Antibody substitutions against a TnpV protein

The binder, an antibody Fv, covered a largely helical surface of a TnpV protein from Lachnospiraceae, where charged side chains lay among nonpolar ones, and reached the loop at the end of the chain. Nothing was measured in a lab: every structure and outcome here was a computed prediction.

Target sequence, possibly one domain of the protein: MAIAISYHKGEYGMMYPNIEAEQEKLRLGKFGIMAMEYLEQNHRGRYQMLKMMGRLNEVLQPVEEEANQLLEATVKAYLKKHQPKQKDSTMEMWKIREQAQRTAEETVMAEVINKYH

Starting binder: VH: EVQLQESGPSLVKPSQTLSLTCSVTGDLIALFEWSWIRKFPGNKLEYMGYISSDGSANYHPSLKSRISITRDTSKNQHYLQLSSVTTEDTATYYCANRGGKYWGEGTLVTVSA VL: DIVLTQSPATLSVTPGDSVSLSCRASQSVGKSLHWYQQKSHESPRLLIKYALVLQSGIPSRFSGSGSGTDFTLSINSVETEDFGMYFCQQTFQDISTFGGGTKLEIK

Folding the sequences together gives this model.
């Protein structure tokens, strides 16, 4: 999805791009975007007010950060609890890490994103 | 920085309605959700309910028949009313954002004849 | 209501000790379990969200663990400013509940 870049007039008559929209895109990953979609579907009035005020990224960036922190912590906890039977098996380690990632993503979706308010 | 301040009478007689105000500075209350929590003597916390950004409220089932949480967005305030109080409603009352990061200072309300 | 049972009710320690505070839920709350500190005459202070996520401005000696029904708040090397009450809160339900608290006091 492309966002048109707007410009504002700065000091000395120079035109400067309004890069907040691009910075907001760059700072929001998949969890921030999913939280935004959740807001739009479940809290439409709040969503539209925040959008009109240009505060969507300000509000959603902490949600993105918190979701990623929970993801990382959940992956760590999973890996600590689920050790390979053969310590040097790269294939077993890969499968355990893939399971950890999937489980952690499900947790973040259920507990953070789909309960965002 | 968001700040919350509770205000209201510190003494209420039994059977009356307890009314408290939460004044919010640093952001607009219409953009967020806000909670009322009370702490009884003996350090027990009770989550009383919250008001959503659209102005609808949700209450603890044990309080549902006598609690009301409302707001006035033009004053940037939200309110707690608790009717038919008894001495068991004596507590320190807090307002907070629903995420739990910002709390008021709390106000002690004593219910006594 | 989901009941949160905190233990012990009181924990007496000397500064420098490491401690663990327990919170047990009557049914699974996933990771929707949060920890607060409340010192005398102060409002609650959020320490940890989602069982695991240390909040900004909270010292790294605090950590959380657990999922489902059993949760732990750990304080590595207790400092004098850490004495006070500690509460867990579940937000699995829209109307949340708090645990009964653990008092951390100086021995």
């Amino acid at each position: 999805m492309a966002i048109a870049i707007s410009y504002h007039k700065g000091e000395y008559g120079m035109m400067y791009p309004n890069i907040e929209a691009e910075q907001e895109k760059l700072r929001l990953g998949k969890f921030g975007i999913m939280a935004m979609e959740y807001l739009e579907q479940n809290h439409r009035g709040r969503y539209q007010m925040l959008k009109m005020m240009g505060r969507l990224n300000e509000v959603l960036q902490p949600v993105e950060e918190e979701a990623n922190q929970l993801l990382e912590a959940t992956v760590k906890a999973y890996l600590k609890k689920h050790q390979p039977k053969q310590k040097d098996s790269t294939m077993e380690m890969w499968k355990i890490r893939e399971q950890a990632q999937r489980t952690a993503e499900e947790t973040v979706m259920a507990e953070v994103i789909n309960k965002y308010h | 920085e968001v700040q919350l301040q509770e205000s209201g009478p510190s003494l209420v007689k039994p059977s009356q309605t307890l009314s408290l105000t939460c004044s919010v500075t640093g952001d607009l209350i219409a953009l967020f959700e806000w909670s009322w929590i009370r702490k009884f003597p003996g350090n027990k916390l009770e989550y009383m309910g919250y008001i959503s950004s659209d102005g609808s409220a949700n209450y603890h089932p044990s309080l549902k028949s006598r609690i009301s949480i409302t707001r006035d967005t033009s004053k940037n305030q939200h309110y707690l009313q608790l009717s038919s109080v008894t001495t068991e409603d004596t507590a320190t009352y807090y307002c907070a954002n629903r995420g739990g990061k910002y709390w008021g200072e709390g106000t002690l309300v004593t219910v006594s004849a | 209501d989901i009941v949160l049972t905190q233990s012990p009710a009181t924990l007496s320690v000397t500064p420098g000790d490491s401690v663990s505070l327990s919170c047990r839920a009557s049914q699974s709350v996933g990771k929707s379990l949060h920890w607060y500190q409340q010192k005398s005459h102060e409002s609650p202070r959020l320490l940890i969200k989602y069982a695991l996520v240390l909040q900004s401005g909270i010292p790294s000696r605090f950590s959380g663990s657990g999922s489902g029904t059993d949760f732990t708040l750990s304080i590595n090397s207790v400092e004098t400013e850490d004495f006070g009450m500690y509460f867990c809160q579940q937000t699995f339900q829209d109307i949340s509940t708090f645990g009964g608290g653990t008092k951390l006091e100086i021995k």

The prefixes H: and L: mark the binder's heavy and light chains, and residues without a prefix belong to the target. Numbering runs sequentially along each chain and follows no antibody scheme. Each design was built on, and compared with, the best design up to that point, called the parent.

In the starting model, the heavy chain lay against Arg46, Met49, Leu50, Met53, Arg55 and the terminal His117. The light chain covered a helical stretch from Glu66 to Thr74, along with Thr107, Glu111, Val112 and Lys115.

Design 1. H:L31I and H:F32R, both in CDR-H1, were predicted to diminish binding. H:Leu31 had packed against Met49, Leu50 and Met53. Isoleucine, which branches closer to the backbone, kept only Leu50 and the backbone hydrogen bond to Arg46. H:Phe32 had merely grazed Arg46, Arg55 and Val59, and arginine did no more than graze Glu58. The light chain also lost some contacts. Poorer nonpolar packing may have contributed, and the parent stayed.

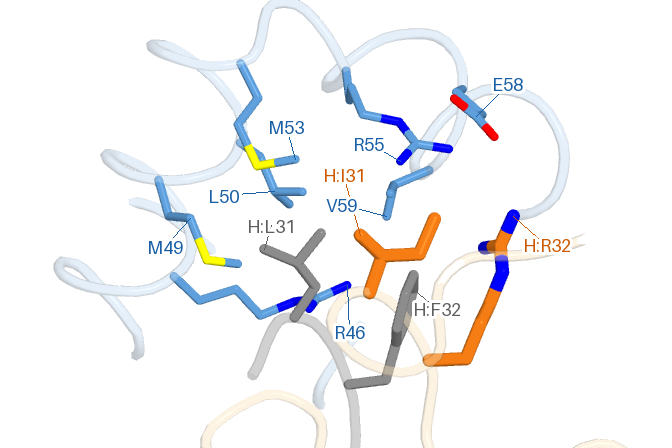
H:L31I and H:F32R near Arg46, Met49, Leu50, Met53 and Glu58, with old side chains in gray, new ones in orange and target residues in blue. Throughout, dashed lines are the polar contacts of just the one model drawn; the text follows the consensus of the predictions, so the two can differ.

Design 2. H:D27L in CDR-H1 and L:Y50R in CDR-L2 were predicted to diminish binding sharply. H:Asp27 had formed a salt bridge with Arg55, and the ring of L:Tyr50 had rested on Glu66, Leu70 and Val112. Neither replacement held a steady contact. The binder shifted, and H:Leu31 left its nonpolar patch. Either lost anchor could have been responsible, and neither substitution was kept.

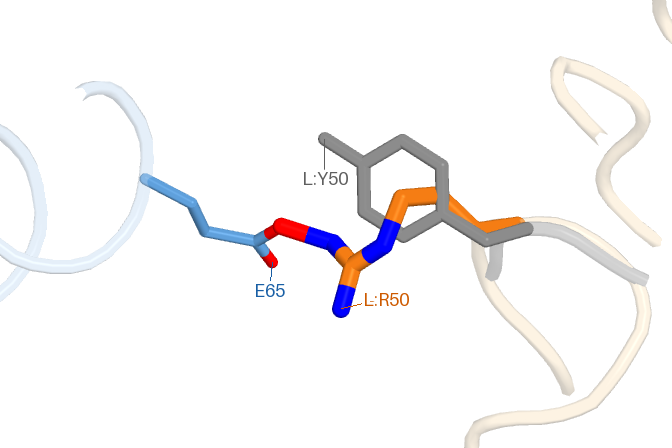
L:Y50R near Glu65, with the old binder laid onto the new pose.

Design 3. With H:R98Q in CDR-H3 and L:F92R in CDR-L3, predicted binding was essentially unchanged. Glutamine packed on His117 as arginine had, so that contact did not require a positive charge. L:Arg92 traded the phenylalanine's backbone hydrogen bond to Lys115 for a salt bridge with Glu111. An exposed ion pair competes with water, which may explain why no net gain appeared. The parent was retained.

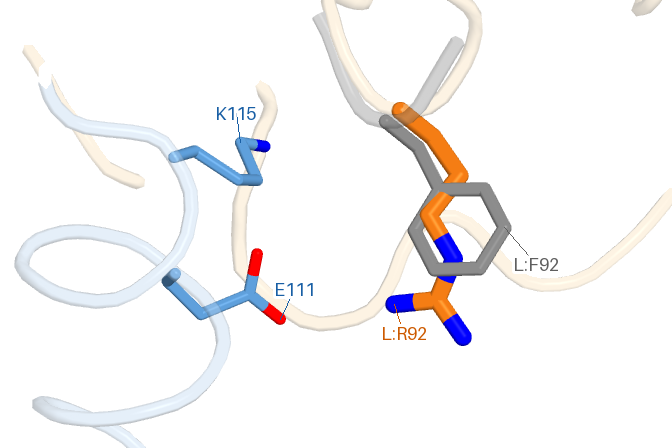
L:F92R beside Glu111 and Lys115.

Design 4. Combining H:L28Y in CDR-H1 with H:R98K was predicted to diminish binding. Tyrosine packed on Met53, which leucine had only brushed, while lysine almost lost the contact that H:Arg98 had made with His117. Lysine lacks arginine's flat guanidinium group and may have sat less well against the ring. The contacts did not settle which substitution carried the cost, and both were dropped.

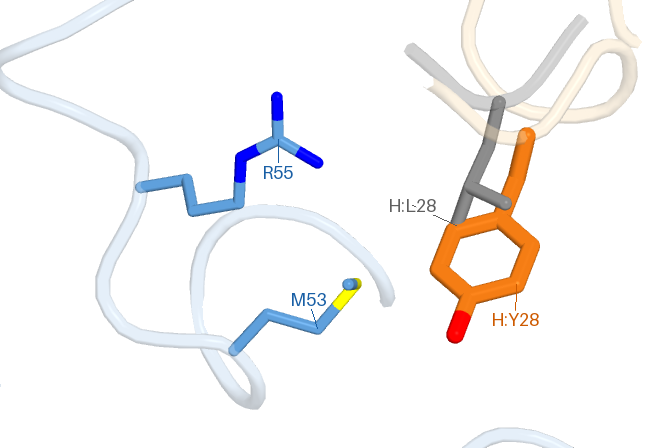
H:L28Y beside Met53 and Arg55.

Design 5. H:R98K, this time with L:K31F in CDR-L1, left predicted binding about the same. H:Lys98 had no steady contact. L:Lys31 had packed on Thr74 and Thr107, whereas phenylalanine packed on Leu70, Thr107 and Glu111 and kept the backbone hydrogen bond to Glu111. This position apparently accepted a nonpolar side chain, although a gain there could have masked a loss at His117. The parent stood.

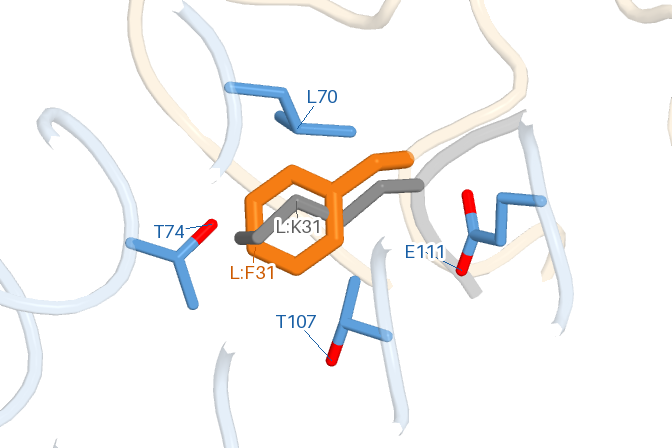
L:K31F among Leu70, Thr74, Thr107 and Glu111.

Design 6. H:R98T and L:Y50K were predicted to diminish binding greatly. The short threonine no longer held His117. L:Lys50 kept the tyrosine's contact with Leu70 and gained a salt bridge and a hydrogen bond to Glu111, but it gave up Glu66 and Val112 and brought its positive charge close to Lys115. The heavy chain also lost packing on Arg46 and Leu50. The new ion pair did not make up for these changes, and the pair was discarded.

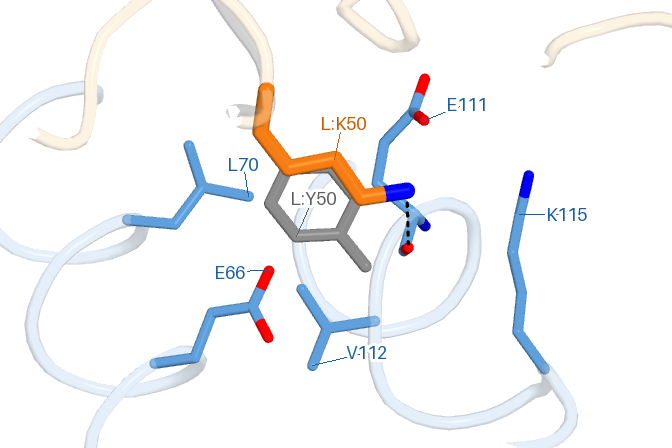
L:Y50K among Glu66, Leu70, Glu111, Val112 and Lys115.

Design 7. H:D27H and H:L28D were predicted to boost binding. Together they moved the negative charge one place along CDR-H1. H:His27 made no steady contact, but H:Asp28, replacing a leucine that had scarcely reached Met53, both packed on Arg55 and took over the salt bridge. The pose shifted, carrying H:Leu31 from Met49, Leu50 and Met53 onto Arg55, Glu58 and Val59. The relocated acid plausibly allowed a better seating of the loop, though neither substitution was tested alone. This design became the parent.

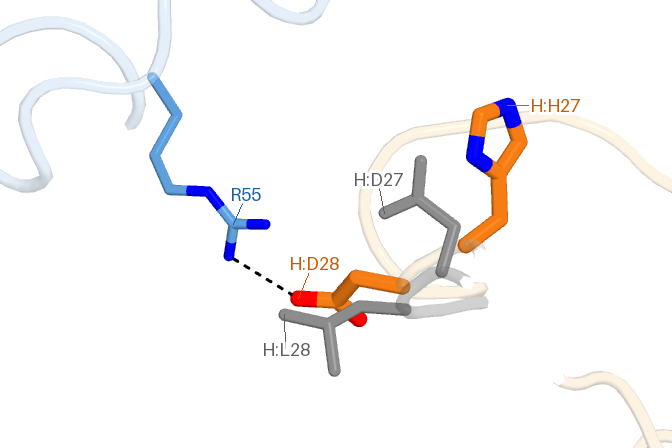
H:L28D and H:D27H near Arg55, with the old binder laid onto the new pose.

Design 8. L:K49H, in the framework just before CDR-L2, and L:L52Q, within that loop, were predicted to diminish binding severely. L:Lys49 had formed a salt bridge with Glu66, and L:Leu52 had packed on Ala73. The variant could not be placed reliably on the target, so its contacts were unknown. A shorter, mostly neutral histidine would be a poor partner for Glu66, and a polar glutamine a poor cover for alanine. Both were set aside.

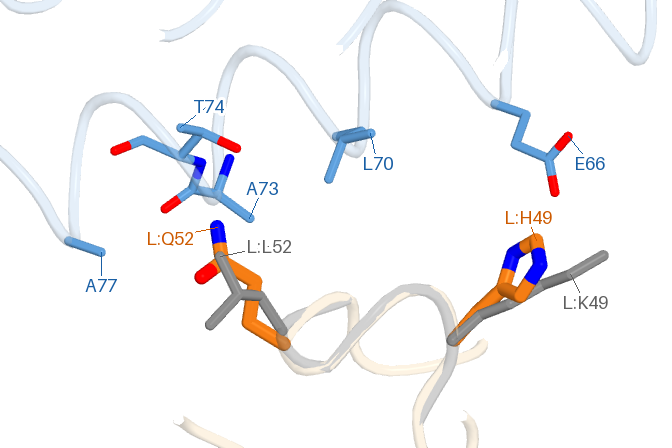
L:K49H and L:L52Q near Glu66, Leu70 and Ala73, with the variant laid onto the parent's pose.

Design 9. For H:L31I with H:F32K, the prediction was diminished binding. Isoleucine kept the leucine's contacts with Arg46, Arg55, Glu58 and Val59 and added Leu50. H:Phe32 had packed on Val59 in the new pose, but lysine only skimmed Glu58 and Val59. Losing the ring seemed the likelier cause. However, design 1 had also paired H:Ile31 with a basic neighbor, so the two effects were never separated. The parent remained.

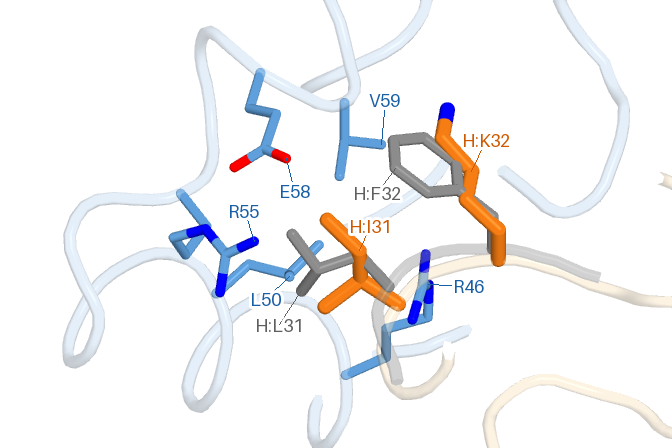
H:L31I and H:F32K among Arg46, Leu50, Arg55, Glu58 and Val59.

Design 10. H:F32Y and L:K49E were predicted to diminish binding markedly, and no dependable pose emerged. Tyrosine added a hydroxyl to the ring that had rested on Val59. Glutamate reversed the charge that had paired with Glu66, which would turn attraction into repulsion in the parent's pose. That reversal was the more obvious suspect, particularly after design 8, but the hydroxyl could not be cleared. Neither went forward.

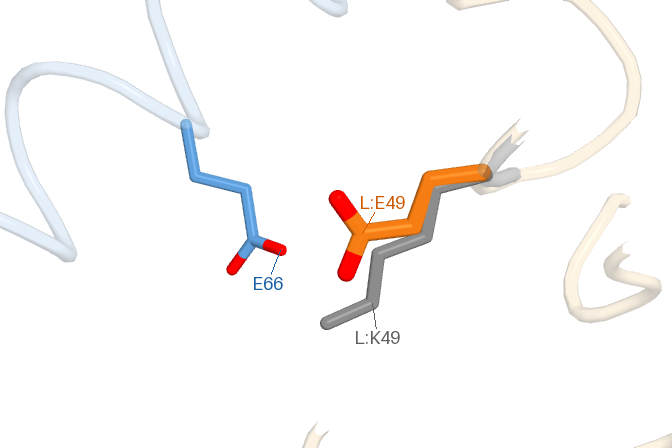
L:K49E facing Glu66, with the variant laid onto the parent's pose.

Design 11. H:L31D, together with L:V29N in CDR-L1, was predicted to diminish binding steeply. The model again found no trustworthy placement. L:Val29 had hardly touched Glu111, whereas H:Leu31 had packed on Arg55, Glu58 and Val59. Aspartate would have removed that nonpolar surface and put an acid near Glu58, though asparagine might also have disturbed its own loop. The parent was kept.

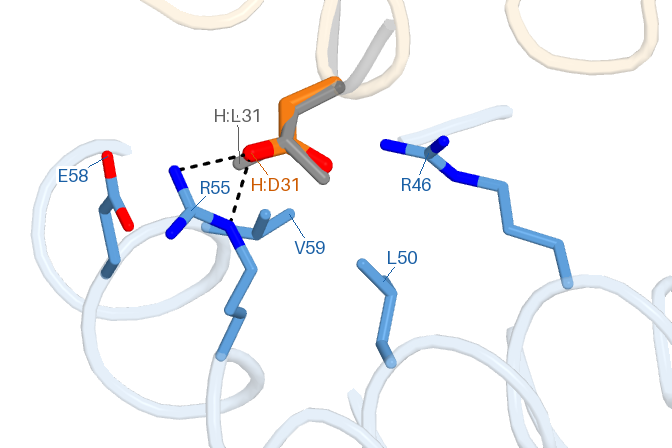
H:L31D near Arg46, Leu50, Arg55, Glu58 and Val59.

Design 12. H:D28Q and L:Y50N were predicted to diminish binding by a wide margin. Glutamine reduced the salt bridge with Arg55 to a hydrogen bond. L:Tyr50 had by now been hydrogen bonding to Glu66 and packing on Glu66, Leu70, Glu111 and Val112. Asparagine kept the hydrogen bond but packed only on Leu70. H:Leu31 also slipped off Glu58 and Val59. Hydrogen bonds alone apparently could not stand in for both the charge and the ring, and the parent stayed.

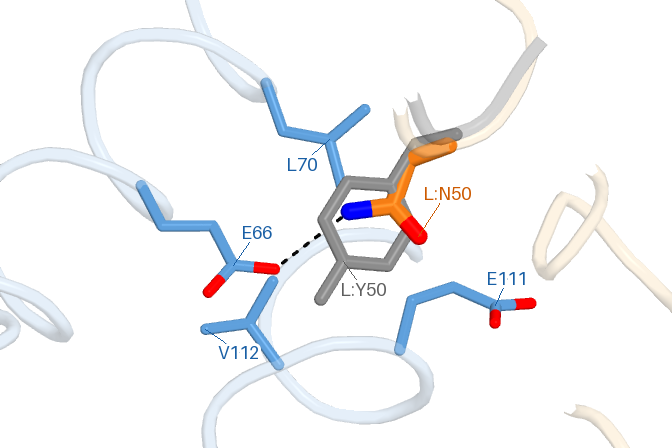
L:Y50N among Glu66, Leu70, Glu111 and Val112.

Design 13. H:S53F in CDR-H2 and L:K31L were predicted to boost binding. H:Ser53 had hydrogen bonded to Arg46 and Tyr116. Phenylalanine instead packed on both and on His117, flat side chains that suit an aromatic ring, while H:Glu33 lost its contact with Tyr116. L:Leu31 kept the lysine's packing and backbone hydrogen bond to Glu111 and added Thr107. Broader packing at either site could have produced the gain. Both substitutions were carried into the new parent.

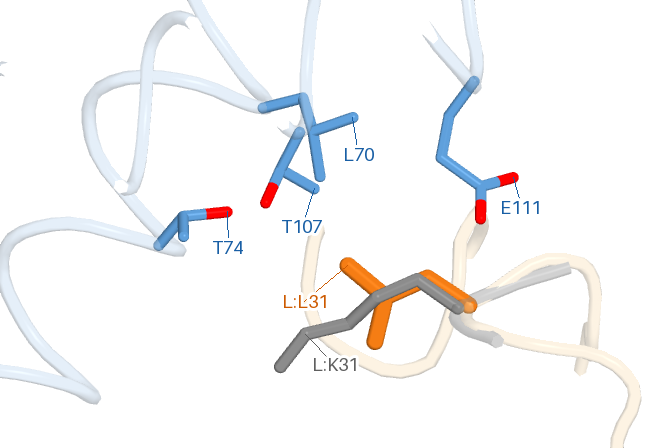
L:K31L near Leu70, Thr74, Thr107 and Glu111.

Design 14. L:Y50R and L:V53Y, both in CDR-L2, were predicted to diminish binding heavily, leaving no credible pose. The first removed the ring that spanned Glu66, Leu70, Glu111 and Val112. The second put a much bulkier side chain where valine had fitted against Gln69 and Leu70. Lost packing and crowding were both possible explanations, and neither substitution was adopted.

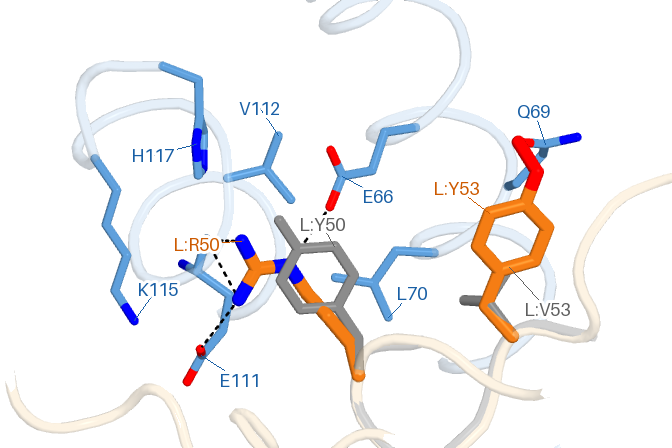
L:Y50R and L:V53Y near Glu66, Gln69, Leu70, Glu111 and Val112.

Design 15. H:D28H with L:Y50D was predicted to diminish binding drastically, and the complex could not be modelled with confidence. Histidine removed the acid that had paired with Arg55. Aspartate replaced the tyrosine ring with a small negative group that would have sat between Glu66 and Glu111, where repulsion would be expected. The parent was unchanged.

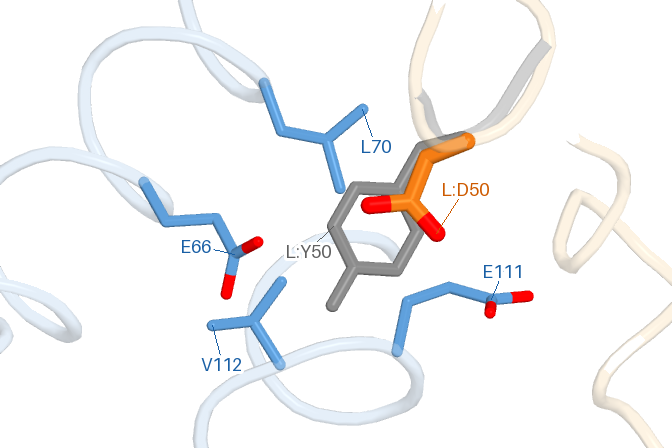
L:Y50D among Glu66, Leu70, Glu111 and Val112, with the variant laid onto the parent's pose.

Design 13 was the best overall. It carried H:D27H, H:L28D, H:S53F and L:K31L, had a confidently modelled interface, and was predicted to bind far better than the starting antibody.

Final binder: VH: EVQLQESGPSLVKPSQTLSLTCSVTGHDIALFEWSWIRKFPGNKLEYMGYISFDGSANYHPSLKSRISITRDTSKNQHYLQLSSVTTEDTATYYCANRGGKYWGEGTLVTVSA VL: DIVLTQSPATLSVTPGDSVSLSCRASQSVGLSLHWYQQKSHESPRLLIKYALVLQSGIPSRFSGSGSGTDFTLSINSVETEDFGMYFCQQTFQDISTFGGGTKLEIK

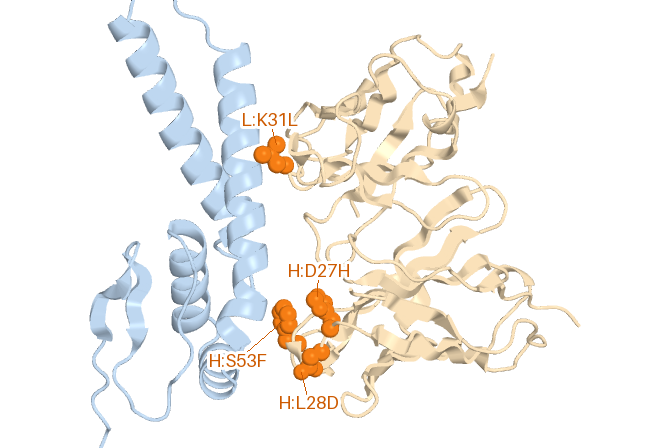
The whole final complex, with the target in pale blue, the binder in pale orange and side chains that differ from the start as orange spheres.

Because substitutions always came in pairs, the preferences at single positions remained inferences. On the heavy chain, the predictions favored an acid at H:28 facing Arg55, leucine at H:31 against Arg55 and Val59, and an aromatic ring at H:53 against Arg46, Tyr116 and His117. On the light chain, they favored lysine at L:49 opposite Glu66 and tyrosine at L:50 spanning Glu66, Leu70, Glu111 and Val112. Around these, they favored aliphatic side chains: L:Leu31 on Thr107 and Glu111, L:Leu52 on Ala73, and L:Val53 on Gln69 and Leu70. L:Ser32 supplied a further hydrogen bond to Glu111.

The predictions argued against replacing L:Tyr50 with a charged or small polar residue, removing the charge at H:28 or L:49, placing a basic residue at H:32, or setting an acid beside the target's glutamates. Overall, they favored keeping the salt bridges to Arg55 and Glu66 and surrounding them with close nonpolar and aromatic packing.